# Nanobody substitutions against a bacterial pterin dehydratase

A histidine on a helix, flanked by a phenylalanine and a nearby pair of glutamates, was the most distinctive residue of the site examined here. The target was a putative bacterial pterin-4-alpha-carbinolamine dehydratase, and the binder was a 115-residue nanobody (VHH). All structures and changes in binding came from computation, not from measurement.

Target sequence: MSELKEKHCTPCKKETTPLNAEEIKHFKKKINEDWKVVDDKKIRKSFSVKDFNAAIAFAQKIAVLADEEDHHPDLGVHYGSVEVEISTHNIGGLSPNDFILAAKIDAI

Starting nanobody: QLQLVESGGGLVQAGGSMRLSCAASRNVDEMIVGWHRQAPGKQRELVAKILNDILQYADSVKGRFTISRDNTKNTVYLQMNSLKVEDTAVYYCAAQVPGETGDYWGQGTQVTVSS

Structure prediction before any mutation:
């Protein structure tokens, strides 16, 4: 679990094969149980926060991390929550990078 | 740095068998190793891959090909049985290591199935 947060995201080539369902289950065990797998192509988690200013502040922390890893999630910023969605767009699915980023976000 | 060394390719008659080997220069936890092939005029395709005990096969090879791993030798094998002419291709070993740069690829080995 903690092992992934210590790794770094690396570029995937277009030819990289996305993770299959069983590989996804393997990596999902290494991140917070609240992450949900969507169509074997994305992972998604909603983070509860106090208010809108807290949501923006949390999103900014995610942005710094994403820029450091050069791997960027989709964010939904709402009053009281931030929805985070991660995928590897250039391969049309999930890679170990998505779970590495998820683990780092869990540790914020 | 990870190096992949392929061996075992060659010429075989249809219906025959062949085993490809992919030796990795080190043992890496959670390494995803796959065999890909590229036939003349076609795009490279995944044939089989392995992550620990998790296996995947292309539909075209299910029941005929078996991927396996020997961790004591850091080697992944592709056992190919009941070979067909359409299995003729250059076969590449590739590895994906979480947290390391890009995919690692071997040089490729030719498999030619004659009728």
């Amino acid at each position: 679990m903690s092992e992934l947060k210590e790794k770094h995201c690396t570029p995937c080539k277009k030819e990289t094969t996305p993770l299959n369902a069983e590989e996804i289950k393997h990596f999902k065990k290494k991140i917070n149980e609240d992450w949900k797998v969507v169509d074997d192509k994305k992972i998604r988690k909603s983070f509860s926060v106090k208010d809108f200013n807290a949501a923006i502040a949390f999103a900014q922390k995610i942005a710094v991390l994403a820029d450091e890893e050069d791997h960027h999630p989709d964010l939904g910023v709402h009053y009281g929550s931030v929805e985070v969605e991660i995928s590897t767009h250039n391969i049309g699915g999930l890679s170990p990078n998505d779970f590495i980023l998820a683990a780092k976000i869990d540790a914020i | 740095q990870l190096q992949l060394v392929e061996s075992g390719g060659g010429l075989v008659q249809a219906g025959g068998s062949m085993r490809l080997s992919c030796a990795a220069s080190r043992n890496v936890d959670e390494m995803i190793v796959g065999w890909h092939r590229q036939a003349p005029g076609k795009q490279r395709e995944l044939v089989a891959k392995i992550l620990n005990d998790i296996l995947q096969y292309a539909d075209s090879v299910k029941g005929r090909f078996t991927i396996s791993r020997d961790n004591t030798k850091n080697t992944v094998y592709l056992q190919m049985n009941s070979l067909k002419v359409e299995d003729t291709a250059v076969y590449y070993c590739a590895a994906q290591v979480p947290g390391e740069t890009g995919d690692y690829w071997g040089q490729g080995t030719q498999v030619t199935v004659s009728s």

Residues are numbered sequentially along each chain, not by an antibody scheme, and belong to the binder unless marked as the target's. Each mutant was made from and compared with the current lead, the best design up to that point.

## 1. I32Y

I32Y put a larger, aromatic side chain into CDR1. The starting design could not be placed reliably on the target, so I32 had no assignable partners. Computed binding went down. The mutant's placement was also uncertain, leaving the decline unexplained.

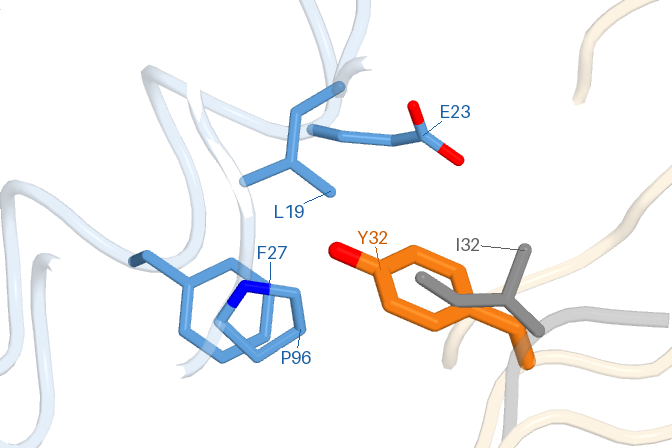
I32Y near target L19, E23, F27 and P96, with the old side chain gray, the new one orange and target residues blue. Dashes in these pictures mark polar contacts in a single prediction; the description keeps to bonds found in a majority of the models.

## 2. I32H and E100H

Histidines replaced I32 in CDR1 and E100 in CDR3, neither of which had defined contacts. The pair was predicted to be deleterious and was dropped. No dependable binding mode emerged. Both mutants with a ring at position 32 had fared worse, although here the loss of the E100 charge could equally have been responsible.

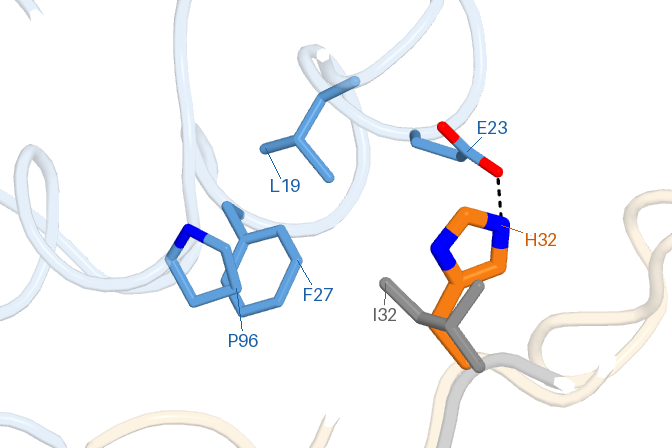
I32H with target L19, E23, F27 and P96.

## 3. D29G, I32L, L51V and G99E

This mutant combined D29G and I32L in CDR1, L51V in CDR2 and G99E in CDR3, all at positions without known partners. It was inferior by the score. Its orientation on the target remained unresolved, and no single substitution could be blamed.

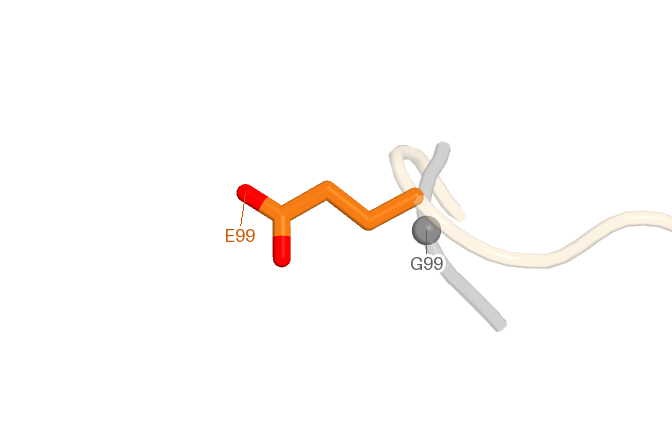
G99E, with the old binder laid onto the new pose and no target residue close enough to draw.

## 4. I54N and G99N

Asparagine replaced both the hydrophobic I54 in CDR2 and the flexible G99 in CDR3, whose contacts were undetermined. Predicted binding was weaker, and the starting design remained the current lead. Lost nonpolar surface or reduced loop freedom may have mattered, but there was no trustworthy complex in which to check.

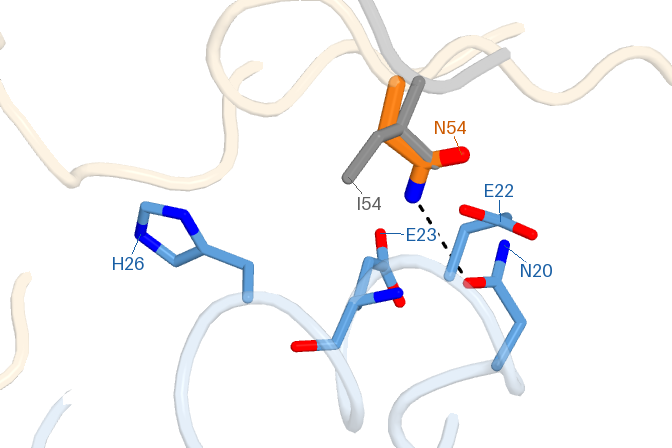
I54N beside target N20, E22, E23 and H26.

## 5. D103N

D103N removed a negative charge from CDR3 while preserving the shape of the side chain, which had no established partner. The substitution was predicted to be neutral and was not kept. The binding mode stayed uncertain, and the charge appeared to matter little in this background.

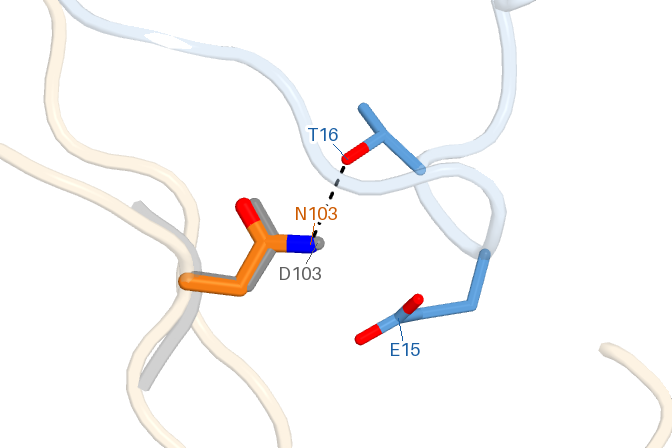
D103N with target E15 and T16.

## 6. N52D

N52D made the opposite exchange in CDR2, turning an amide with no assignable contacts into an acid. Computed binding was essentially unchanged. The nanobody still lacked a well-defined position, and the starting design was retained.

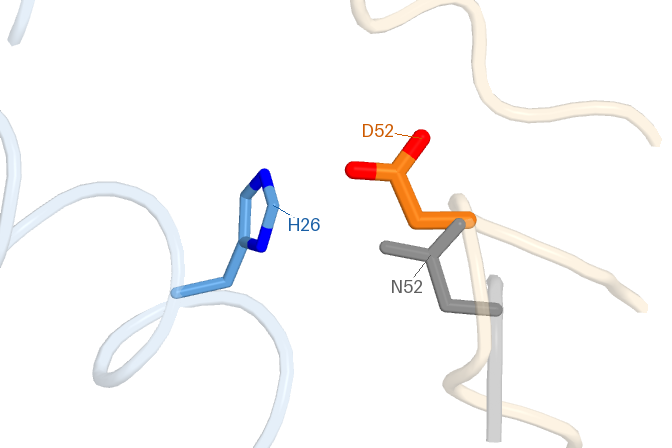
N52D near target H26.

## 7. N52H

N52H placed an imidazole ring at the same position, where the partners of asparagine remained unknown. The modelled interaction got stronger, and this mutant became the current lead. The complex could now be interpreted, and H52 just grazed target H26. So slight a contact did not readily explain the gain, which may have arisen indirectly through the conformation of CDR2.

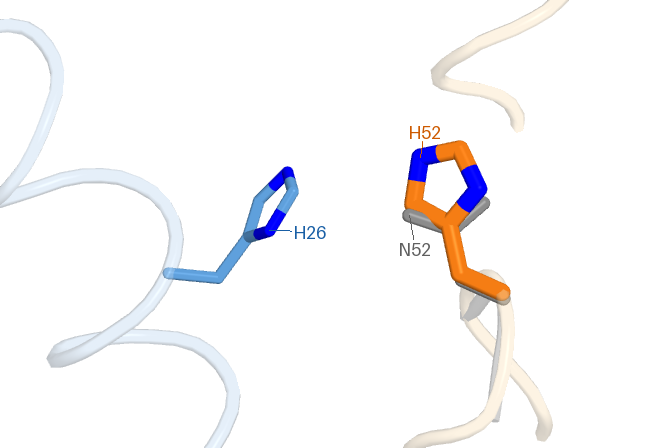
N52H near target H26.

## 8. K49R, Q56N, Q96Y and T101D

K49R and Q56N in CDR2 were combined with Q96Y and T101D in CDR3. K49 had hydrogen-bonded to the backbone of target P18 and lain against target E23 in a salt bridge. Q56 had hydrogen-bonded to target N20, Q96 had rested on target P96, and T101 had brushed target T10 and P11.

The mutant was superior by the score, and all four substitutions were carried forward. R49 kept the salt bridge, now lay against target T17, and hydrogen-bonded to the backbones of both target T17 and P18. N56 contacted target N20 and E23, hydrogen-bonding to the latter. Y96 and D101 kept their predecessors' partners, while L51 lost contact with target E23 and P98 with target F27.

Arginine's broad guanidinium group can serve several acceptors at once, and aromatic rings stack well on proline. Either could have helped, but no substitution was tested alone.

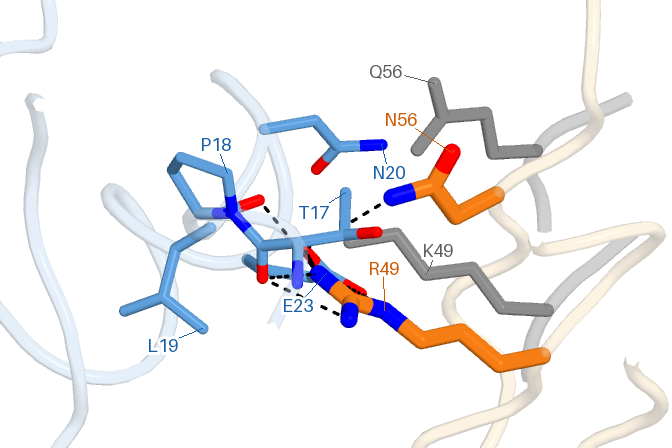
K49R and Q56N with target T17, P18, L19, N20 and E23.

## 9. D29Y, I54D, Y96I and G99Y

These substitutions spanned all three CDRs. D29 had contacted target M1, I54 had lain across target E22, E23 and H26, and Y96 had covered target P96. G99 had only skimmed target K7, H8, T10 and I100.

Computed binding went down sharply, and the mutant could no longer be positioned reliably. I54D would have brought a negative charge next to two target glutamates, and G99Y might have crowded a close approach, though their effects could not be separated from the rest.

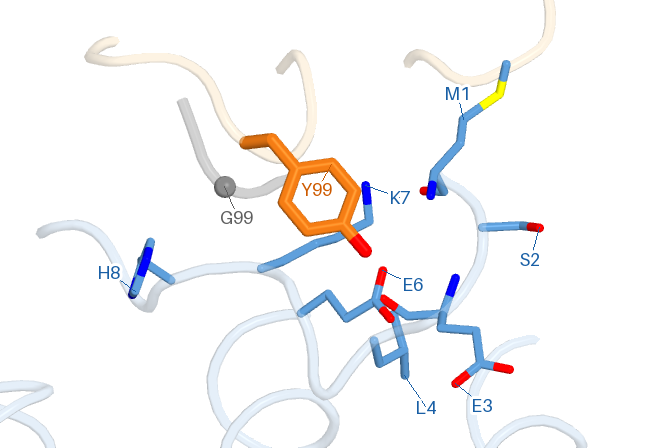
G99Y, with the mutant laid onto the earlier design's pose, among target M1, S2, E3, L4, E6, K7 and H8.

## 10. L51N, N56Y, Y96I and P98Q

CDR2 received L51N and N56Y, and CDR3 received Y96I and P98Q. L51 had nestled against target H26 and F27, while N56 had touched target N20 and hydrogen-bonded to target E23. Y96 and P98 had both met target P96.

Predicted binding was far weaker, with no credible arrangement of the complex. Polar amides at positions 51 and 98 were probably poor partners for the target's rings, and tyrosine may have been too long to reproduce the N56 hydrogen bond.

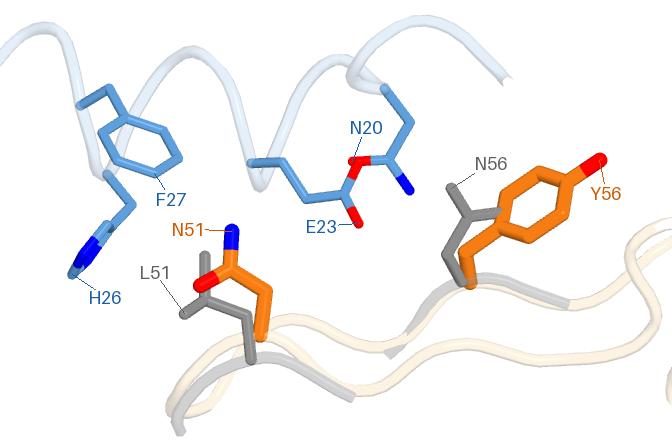
N56Y and L51N, with the mutant laid onto the earlier design's pose, beside target N20, E23, H26 and F27.

## 11. V28I and H52N

V28I enlarged a CDR1 residue that had no persistent target contact, and H52N restored asparagine where histidine had grazed target H26. The pair was predicted to be beneficial, making this mutant the current lead.

I28 likewise had no lasting partner, and N52 touched target H26 only lightly. Elsewhere, P98 regained target F27 and N56 lost its contact with target N20. The local contacts did not explain the gain, so a subtle loop adjustment was possible. Histidine at position 52 was evidently dispensable in this background.

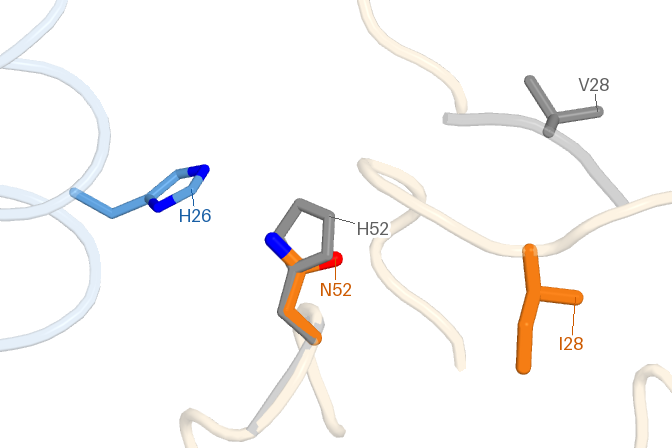
H52N and V28I, shown with target H26.

## 12. R49K, N52V, E100D and D101N

R49K and N52V in CDR2 accompanied E100D and D101N in CDR3. R49 had linked the backbone of target T17 and P18 with the carboxylate of target E23. The other contacts had been marginal: N52 with target H26, E100 with target T10, and D101 with target T10 and P11.

The modelled interaction got much weaker, and the current lead stood. No reliable contacts could be assigned. Lysine preserved the charge but not the hydrogen-bonding geometry of arginine, making R49K a plausible, unproven contributor.

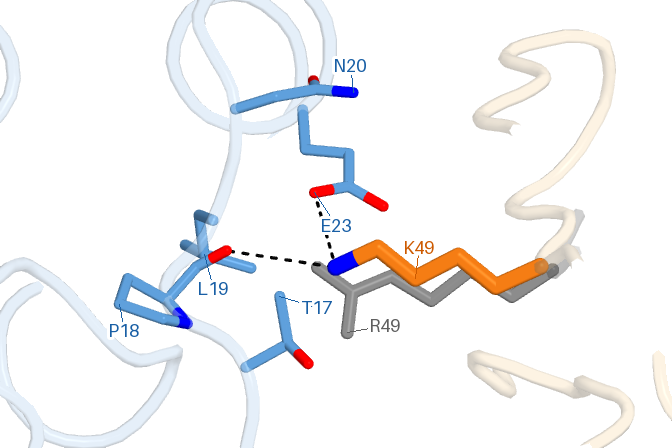
R49K with target T17, P18, L19, N20 and E23.

## 13. I54V and G99A

I54V shortened the side chain that had spanned target E22, E23 and H26. G99A added a methyl group where glycine had skimmed target K7, H8, T10 and I100.

The mutant was far inferior by the score. V54 still met both target glutamates but no longer reached target H26, and A99 brushed only target K7. P98 lost both target F27 and P96, although the L55 backbone gained a hydrogen bond to target N20. Valine may have been too short, or alanine may have displaced CDR3 and its neighbouring proline, or both.

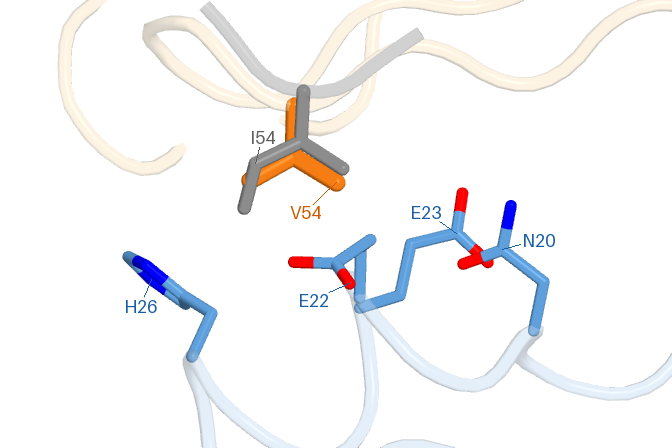
I54V beside target N20, E22, E23 and H26.

## 14. L51Q

L51Q introduced a polar amide in CDR2, where leucine had sat against target H26 and F27. This single substitution was predicted to be strongly deleterious, and the binding mode became uncertain. Here the loss could be assigned to one position. The two target rings probably needed a nonpolar partner, since burying glutamine without satisfying its hydrogen bonds is costly.

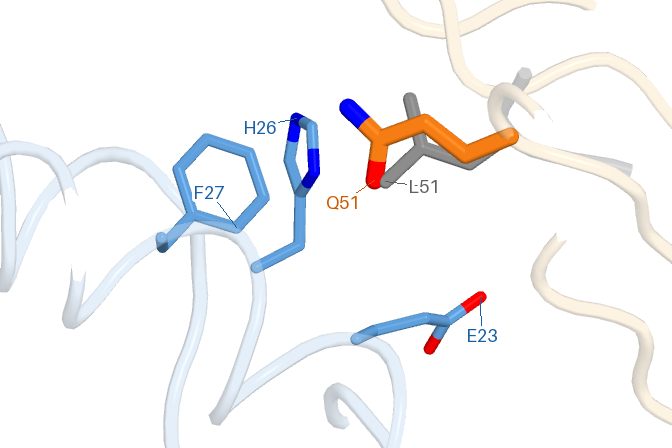
L51Q with target E23, H26 and F27.

## 15. R49K, Y96Q, V97T and P98I

R49K was combined with three consecutive CDR3 substitutions, Y96Q, V97T and P98I. R49 had engaged target T17, P18 and E23, Y96 had rested on target P96, and P98 had contacted target F27 and P96. V97 had no consistent partner.

Computed binding went down steeply. K49 retained only the hydrogen bond to the backbone of target T17, and neither Q96 nor T97 held a stable contact. I98 preserved the proline's partners, and N56 regained target N20. The lost salt bridge and aromatic contact were the likeliest causes, although removing proline could also have loosened the loop.

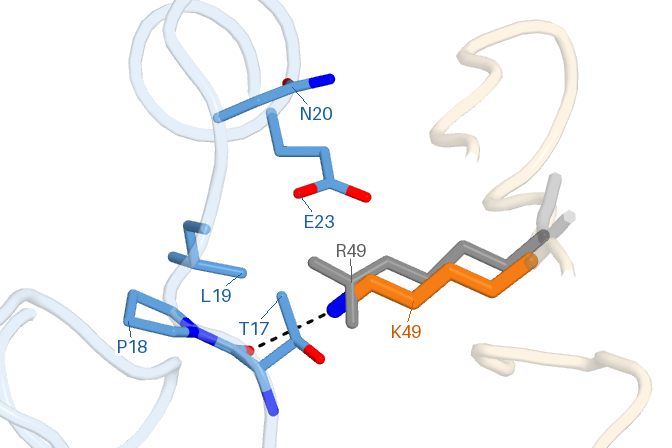
R49K alongside target T17, P18, L19, N20 and E23.

## 16. I32N, L51Q, I54Y and D101G

This mutant carried I32N in CDR1, L51Q and I54Y in CDR2, and D101G in CDR3. L51 and I54 had together covered target E22, E23, H26 and F27. I32 had lightly touched target L19 and P96, as D101 had target T10 and P11.

Predicted binding was much weaker, and the mutant, which had no dependable placement, was discarded. L51Q alone had already caused a large loss, so little could be inferred about the other three substitutions.

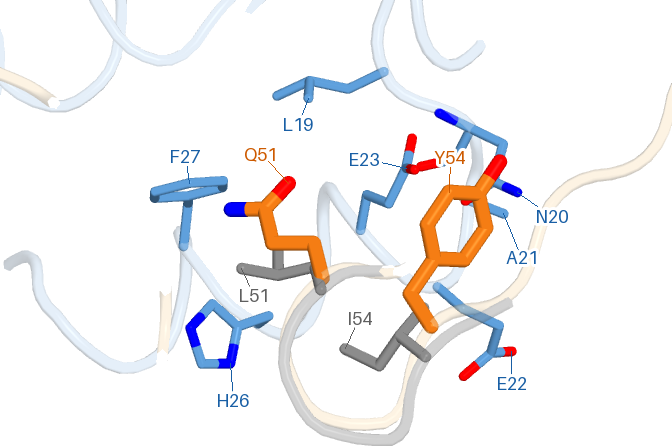
I54Y and L51Q, with the mutant laid onto the earlier design's pose, near target L19, N20, A21, E22, E23, H26 and F27.

## Overall design and target preferences

Mutant 11 ranked highest, with predicted binding far stronger than that of the starting design. It differed from the start by V28I, K49R, Q56N, Q96Y and T101D, and its interface was modelled with moderate confidence.

Final nanobody: QLQLVESGGGLVQAGGSMRLSCAASRNIDEMIVGWHRQAPGKQRELVARILNDILNYADSVKGRFTISRDNTKNTVYLQMNSLKVEDTAVYYCAAYVPGEDGDYWGQGTQVTVSS

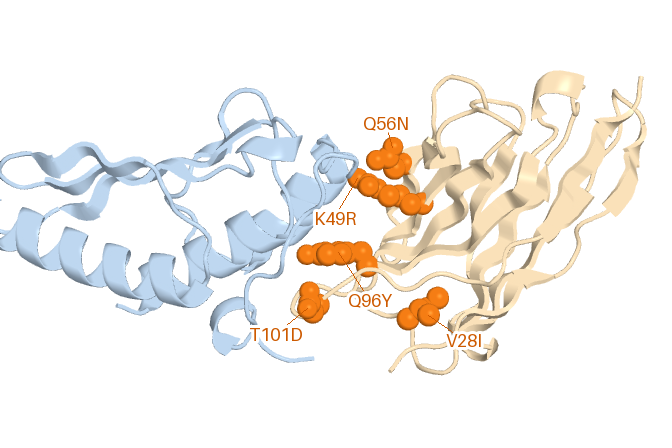
The whole final complex, with the target pale blue, the binder pale orange and side chains that differ from the start as orange spheres.

The predictions favored a binder that met the target helix with both polar and nonpolar groups from CDR2. Arginine at position 49 joined target E23 to the backbone of target T17 and P18, and asparagine at 56 gave that glutamate a further hydrogen bond. Leucine at 51 covered target H26 and F27, while isoleucine at 54 reached from the target glutamates to H26. In CDR3, tyrosine at 96 and proline at 98 supplied rings against target P96, with the binder's proline also meeting target F27.

Two positions that were never varied completed the modelled interface. E30 touched target M1, hydrogen-bonded to target H26 and formed a salt bridge with target K30, and framework L46 rested on target T17.

The predictions argued most clearly against a polar side chain such as glutamine at position 51. With less certainty, because the substitutions came in groups, they also disfavored lysine at 49, shorter or polar residues at 54, loss of the aromatic ring at 96, and anything larger than glycine at 99.